# Fitting a minibinder to the sigma factor SigS

The surface this binder covers is built mostly from helices, with a patch of aromatic and aliphatic side chains bordered by charged ones. It belongs to the RNA polymerase sigma factor SigS from Odoribacteraceae. The 92-residue minibinder meets it with three strands, a loop and a helix.

Target sequence: MTEERGEYIRFLNGEVLVFKHFFKEHFPKFFAFTSRFIDDSYVREDIVQETFIIVWSRHLKMFDSEVALQAFIYRTLRNKCLDYIRHEKIKERYSSEYSKERETSDYLMQAIIDEESRFLIHKAIKSLTPQVQAVIKLHLEGKKNKEIAEEMGISETTVKFHKSIAYKELNKSLGHLFLMIIMLS

Starting binder: MEEDLREIDRIIKELEEMVEAGEVEPVFFDYIPAPDPDEKAPGVVLAVDKNGNEVKAYELDMPNRAFEILKEKLRPVVKVLFRNMWRDMQNQ

The predicted pose of the binder on its target:
């Protein structure tokens, strides 16, 4: 009982040290990543800190898969940065909403993924069947299942089926880079 | 449950004082959920210093829902600690 709790405290101490090392090693690059979306360094600090709180609350069960942990963090950072941008534009009037929204999505995609990763992802997508490729391309443009279904003239159930095929095939060919594709969705 | 909530508030206040004094970096928390939501489960809050040495360990027996409340109350404390850790890194 006391010995079991003492062993548990020693185990937590080990996780604390691993977490502190990960924080110190990676916080700077995550902080730099947010500069692609946001100028205000205080907002960027807050977003990175909130992301690390999410990691803290889930515990270091992701220890065995650093690629998955970092992909999760990048996805979370991207979502938080986009949420901030959207809220900053709530009162802003926008004369060309369609054009700017599409260009912003393309720019953010390039800003999130380095050029080598982008080429590998595009190559893997091109290896998919035309129907699966079309579904994934529309998904990456930010379209929901209903919108994809309407544009392609197919059911939402068929859209989900094609996404499941894409997920399976892209995970097989890209491995850790596949998590970056999920991050963009 | 009122007793658990008062204990939680006491722990948070003590941790906030330790953080303000610069004694702690960071705080960690875990518990082993009980299958029955009314059962008490074992949990630990661990506060360490900059070198990773234990400053304080709180050994707790509380229902799962009390631990979830504790986790939410710990989030602001942990956020201050992460801010301090980042600032220390910038000064080195």

The binder's strands lie against the target's Tyr8, Leu12, Val16 and Lys20, while its second helix covers the target's Phe23, Pro28, Phe52 and Ile53. Both parts reach the target's Phe19 and Trp56.

Every structure and outcome here comes from prediction, not measurement. Each mutant is made from, and compared with, the best design so far, called the incumbent.

## 1. Glu54→Asp

What's the verdict on Glu54→Asp? Neutral: predicted binding is about unchanged. In the binder's loop, Glu54 only grazes the target's Ile9, whereas the shorter aspartate hydrogen-bonds to the target's Asn13. Meanwhile, the target's Lys20 gains a salt bridge with binder Glu25 and loses contact with binder Met85. These shifts may offset one another, and the start remains the incumbent.

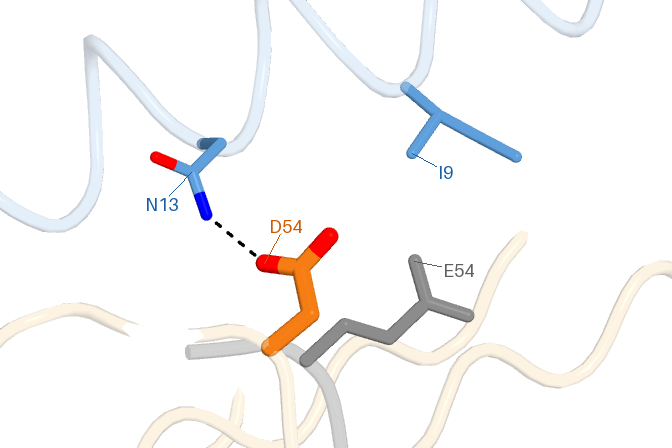
Glu54→Asp beside the target's Ile9 and Asn13, with the old side chain gray, the new one orange and target residues blue. The close-ups each come from a single predicted structure, whose polar contacts are dashed; a bond that most other predictions lack is treated as absent in the text.

## 2. Met89→Arg

If Met89→Arg were adopted, would it be worth keeping? No, predicted binding declines sharply. From the second helix, Met89 rests against the target's Phe23, Lys24 and Pro28. The mutant cannot be placed reliably, so its contacts are unknown. A positive charge plausibly suits neither the nonpolar rings nor the neighbouring lysine.

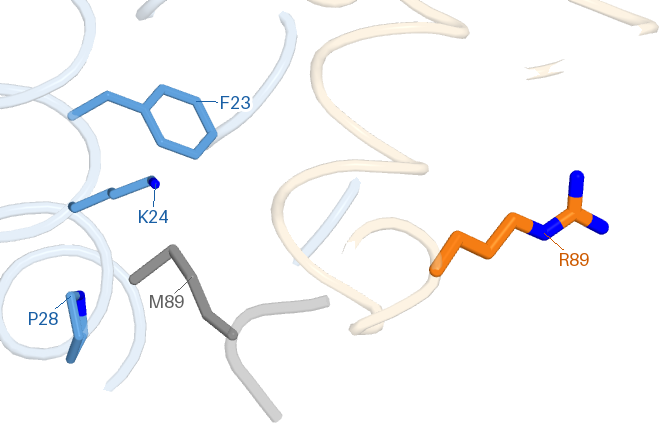
Met89→Arg, overlaid on the incumbent's pose, with the target's Phe23, Lys24 and Pro28.

## 3. Gly52→Asp

On a budget that covers only improvements, does Gly52→Asp qualify? It does; predicted binding goes up. The loop glycine has no side chain and scarcely reaches the target. Aspartate lies against the target's Leu17 and forms a salt bridge with its Lys20, although binder Met85 loses contact with that lysine. The new charge pair probably explains the gain, and this mutant becomes the incumbent.

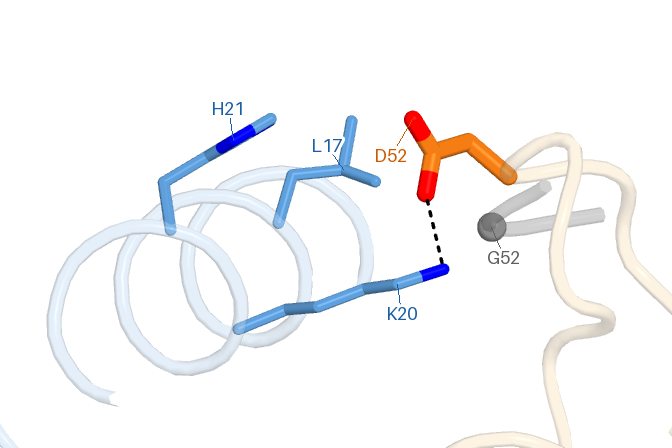
Gly52→Asp with the target's Leu17, Lys20 and His21.

## 4. Met85→Ile

Would you expect Met85→Ile to destabilise the complex? Yes, the modelled complex is greatly destabilised. Met85, in the second helix, touches the target's Phe23, and isoleucine touches both Phe23 and Lys24, so the local contacts don't explain the drop. Elsewhere, binder Met89 loses the target's Phe23, and binder Phe28 trades the target's Trp56 for Glu15. Isoleucine branches close to the backbone, which may shift how the helix sits.

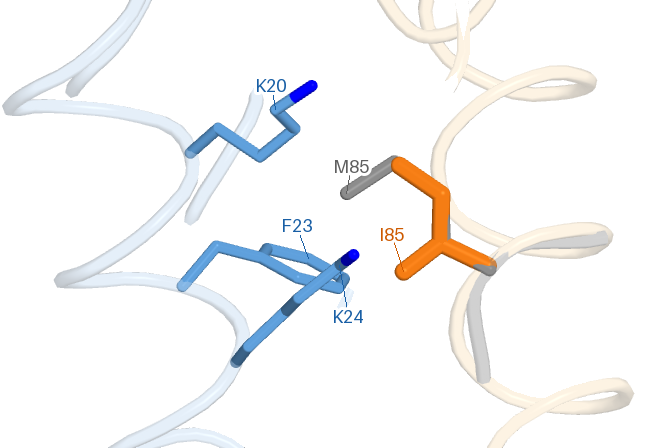
Met85→Ile with the target's Lys20, Phe23 and Lys24.

## 5. Lys79→Ala and Phe82→Leu

Is Lys79→Ala with Phe82→Leu beneficial, detrimental or neutral? Neutral, by prediction, so neither is carried forward. Both sit in the second helix. Alanine gives up salt bridges to the target's Asp46 and Glu50 but still touches its Ile53. Leucine keeps the target's Phe19, Phe23, Phe52 and Ile53, loses Trp56, and adds a backbone hydrogen bond with Gln49. Binder Met85 also gains the target's Lys20 and Lys24, so new contacts may compensate for the lost ones.

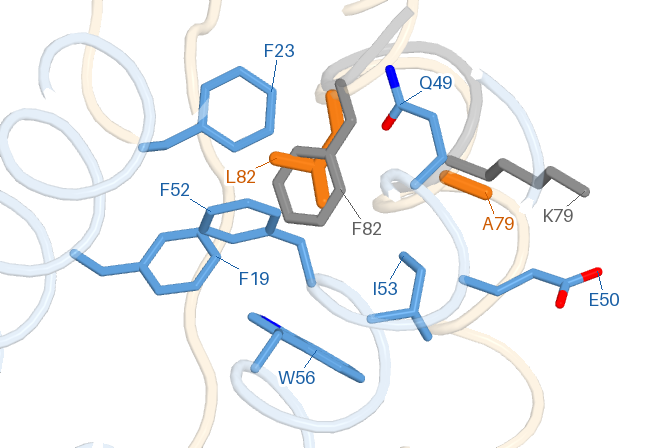
Lys79→Ala and Phe82→Leu with the target's Phe19, Phe23, Gln49, Glu50, Phe52, Ile53 and Trp56.

## 6. Phe82→Leu and Met89→Tyr

Would Phe82→Leu with Met89→Tyr make a stronger or a weaker candidate? Weaker, the prediction suggests. Leucine again stays in the target's hydrophobic cluster without reaching Trp56. Tyrosine keeps the target's Lys24 but loses Phe23 and Pro28, and binder Arg87 loses its salt bridge to the target's Glu45. This pair alone cannot show which substitution is responsible.

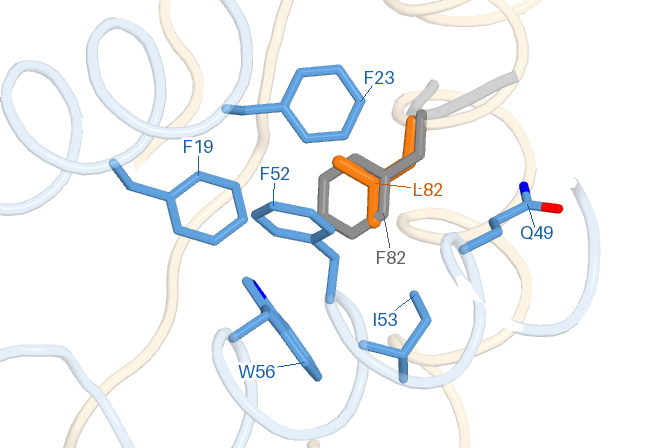
Phe82→Leu with the target's Phe19, Phe23, Gln49, Phe52, Ile53 and Trp56.

## 7. Met89→Tyr

What's the verdict on Met89→Tyr alone? Unfavourable, with weaker predicted binding. Tyrosine retains methionine's contacts with the target's Phe23 and Lys24 but loses Pro28, perhaps because its large, rigid ring cannot settle there. It is harmful without Leu82, so it could account for the previous mutant's decline.

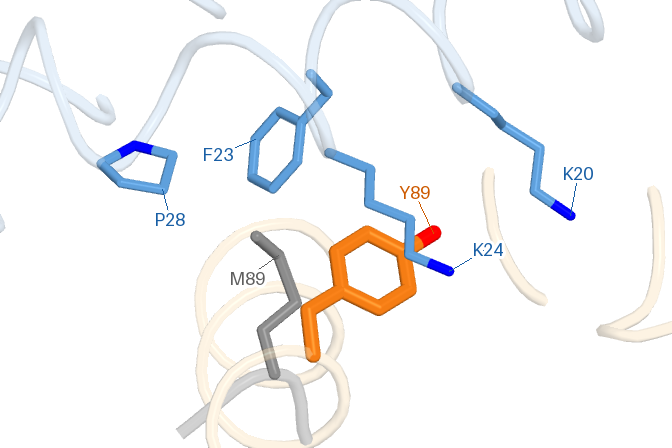
Met89→Tyr with the target's Lys20, Phe23, Lys24 and Pro28.

## 8. Glu59→Phe and Phe82→Arg

Would Glu59→Phe with Phe82→Arg be worth keeping? No, computed binding falls steeply. In the incumbent, Glu59 on the third strand touches the target's Ile9, and binder Phe82 sits among the target's Phe19, Phe23, Phe52, Ile53 and Trp56. No dependable arrangement emerges for the mutant. Burying a charge in that hydrophobic cluster is a likely cause, but neither substitution is tested alone.

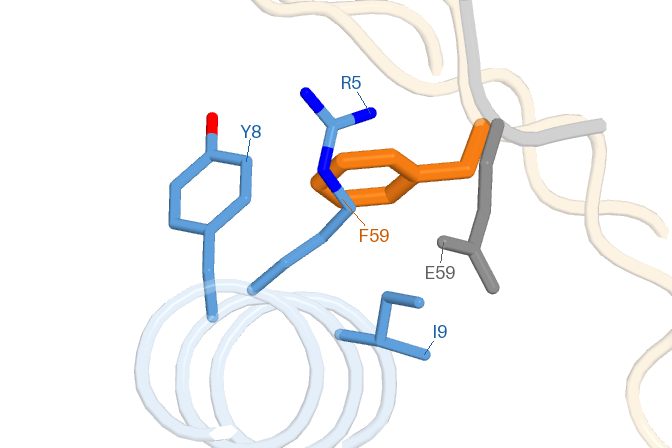
Glu59→Phe, overlaid on the incumbent's pose, with the target's Arg5, Tyr8 and Ile9.

## 9. Lys50→Arg

If only improvements earn a place, does Lys50→Arg get one? It doesn't; predicted binding is flat. Either side chain at this loop position merely brushes the target's Lys20, so exchanging one positive charge for another appears to alter little.

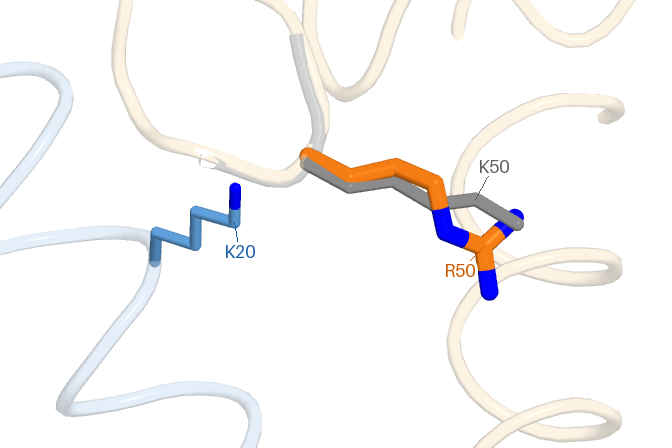
Lys50→Arg with the target's Lys20.

## 10. Asp61→Gln

Should Asp61→Gln destabilise the complex? No, its stability is expected to stay about the same. Asp61, on the third strand, forms a salt bridge with the target's Arg5, which neutral glutamine hardly contacts. That bridge seems to contribute little, as is common where water competes for the charges. The incumbent keeps Asp61.

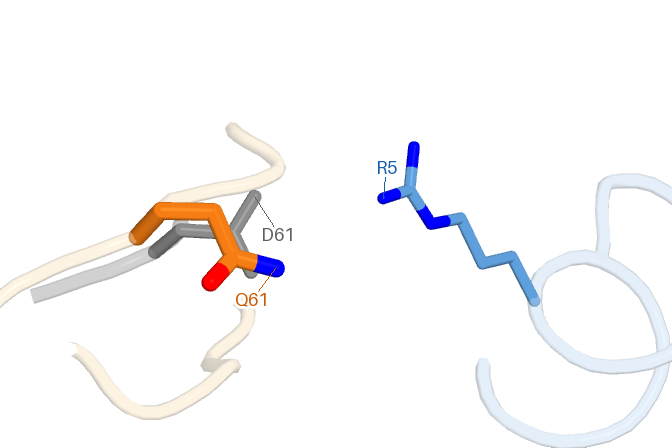
Asp61→Gln with the target's Arg5.

## 11. Met85→Ala

Which word fits Met85→Ala: beneficial, detrimental or neutral? Detrimental, and strongly so in the prediction. The mutant has no trustworthy placement, but alanine is probably too short to replace methionine against the target's Phe23. Together with the isoleucine result, this suggests that the position needs both reach and flexibility.

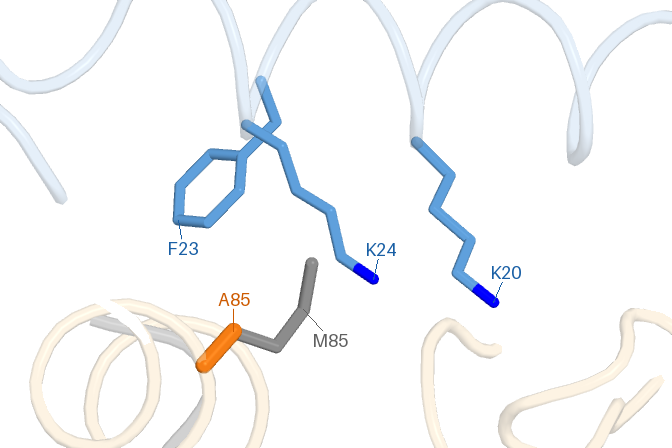
Met85→Ala with the target's Lys20, Phe23 and Lys24.

## 12. Pro26→Leu

Would Pro26→Leu give a stronger or a weaker candidate? Much stronger, as modelled. On the first strand, proline touches the target's Val16 and Lys20, whereas leucine touches Phe19 and Lys20. Reaching that aromatic ring may improve hydrophobic packing, and removing proline may also relax the strand.

Other contacts shift too. Binder Glu54 gains a hydrogen bond to the target's Asn13, while the losses include binder Phe82's contact with the target's Trp56 and binder Arg87's bridge to the target's Glu45. The new incumbent carries Leu26 and Asp52.

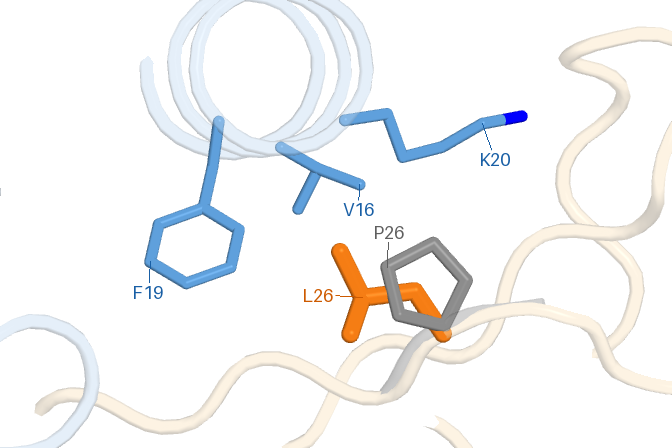
Pro26→Leu with the target's Val16, Phe19 and Lys20.

## 13. Arg75→Lys

How should we judge Arg75→Lys? As neutral, with computed binding essentially unchanged. Arg75, in the second helix, forms a salt bridge with the target's Glu50 and leans on its Ile53. Lysine keeps Ile53 and exchanges the bridge for contact with the target's Trp56, while binder Glu54 loses its hydrogen bond. The trade appears even, and Arg75 stays.

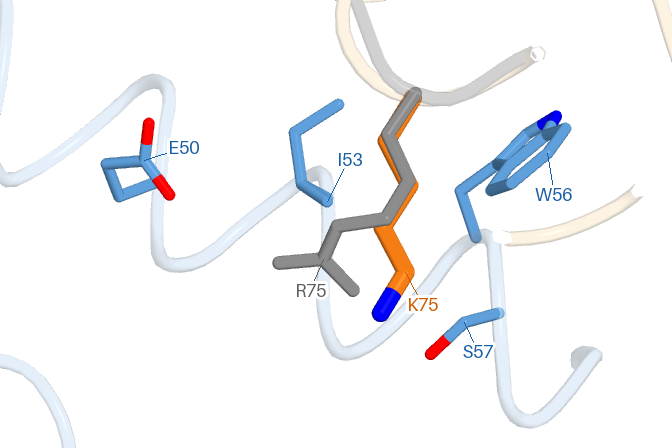
Arg75→Lys with the target's Glu50, Ile53, Trp56 and Ser57.

## 14. Phe28→Gly and Ala57→Val

If Phe28→Gly and Ala57→Val were adopted together, would they be worth keeping? Yes, predicted binding improves. Phe28, on the first strand, contacts the target's Glu15, Val16, Phe19 and Trp56, and glycine surrenders nearly all of that. Its neighbours engage instead: Leu26 reaches the target's Val16, Phe29 meets the target's Trp56, and Tyr31 makes a backbone hydrogen bond with the target's Tyr8. Binder Met89, however, loses the target's Phe23.

On the third strand, valine reaches the target's Ile9, where alanine has no lasting contact. The gain could come from valine, from a resettled first strand, or from both. The pair joins the incumbent.

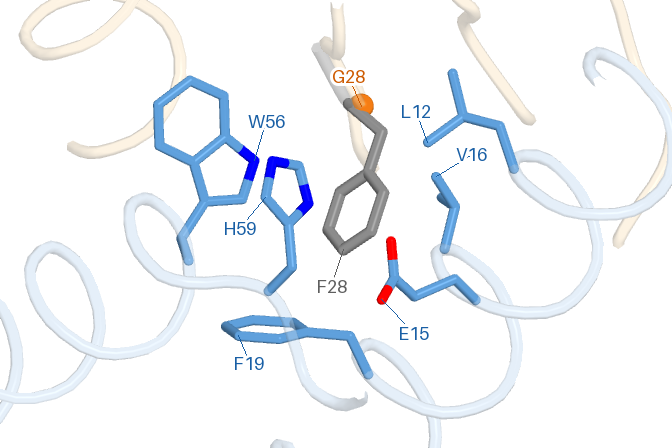
Phe28→Gly with the target's Leu12, Glu15, Val16, Phe19, Trp56 and His59.

## 15. Met89→His

With room only for improvements, does Met89→His qualify? It doesn't; modelled binding stays level. Met89 now touches the target's Lys24 and Pro28, and histidine keeps only Pro28. Holding that proline may be why histidine is tolerated where tyrosine is not, though the two are tested on different incumbents.

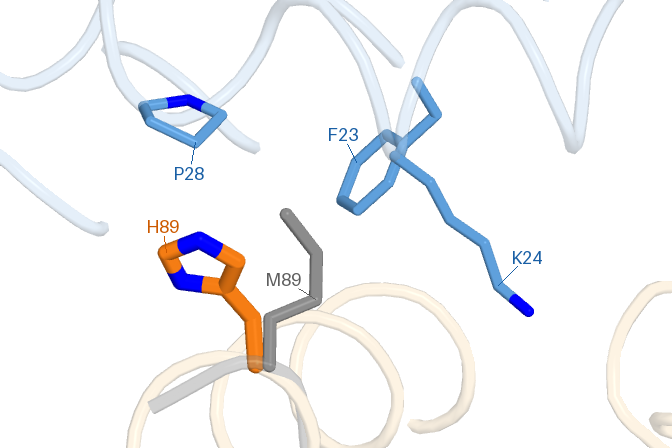
Met89→His with the target's Phe23, Lys24 and Pro28.

## What SigS wants from a binder

The best design of the series carries Pro26→Leu, Phe28→Gly, Gly52→Asp and Ala57→Val. Its interface is confidently modelled, and its predicted binding is far better than the start's.

Final binder: MEEDLREIDRIIKELEEMVEAGEVELVGFDYIPAPDPDEKAPGVVLAVDKNDNEVKVYELDMPNRAFEILKEKLRPVVKVLFRNMWRDMQNQ

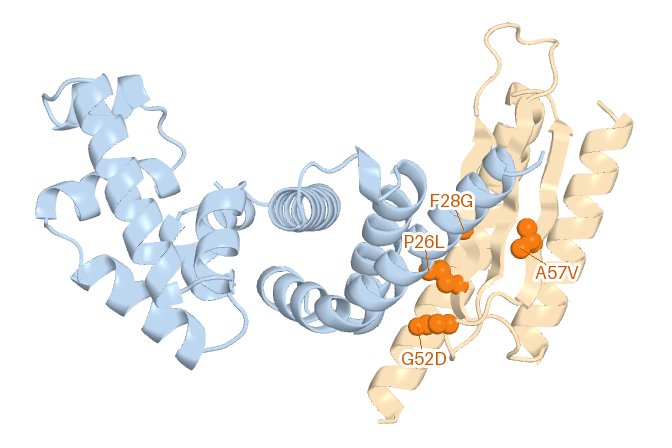
The whole final complex, with the target pale blue, the binder pale orange and the side chains that differ from the start as orange spheres.

Along the strands and loop, the predictions favour leucine at binder position 26, against the target's Val16 and Phe19, and aspartate at 52, paired with the target's Lys20. Glycine at 28 and valine at 57 are favoured as a pair. Conservative changes at 50, 54 and 75 make little difference, as does losing the salt bridge at 61.

On the helix, they favour flexible methionine at 85, against the target's Phe23, and methionine or histidine at 89, against its Pro28. Position 82 appears to suit a hydrophobic side chain, either phenylalanine or, at least alongside Ala79, leucine. Binder Trp86 also packs broadly, though it is never varied. The predictions argue against alanine or isoleucine at 85, arginine or tyrosine at 89, and the combination of Phe59 with Arg82.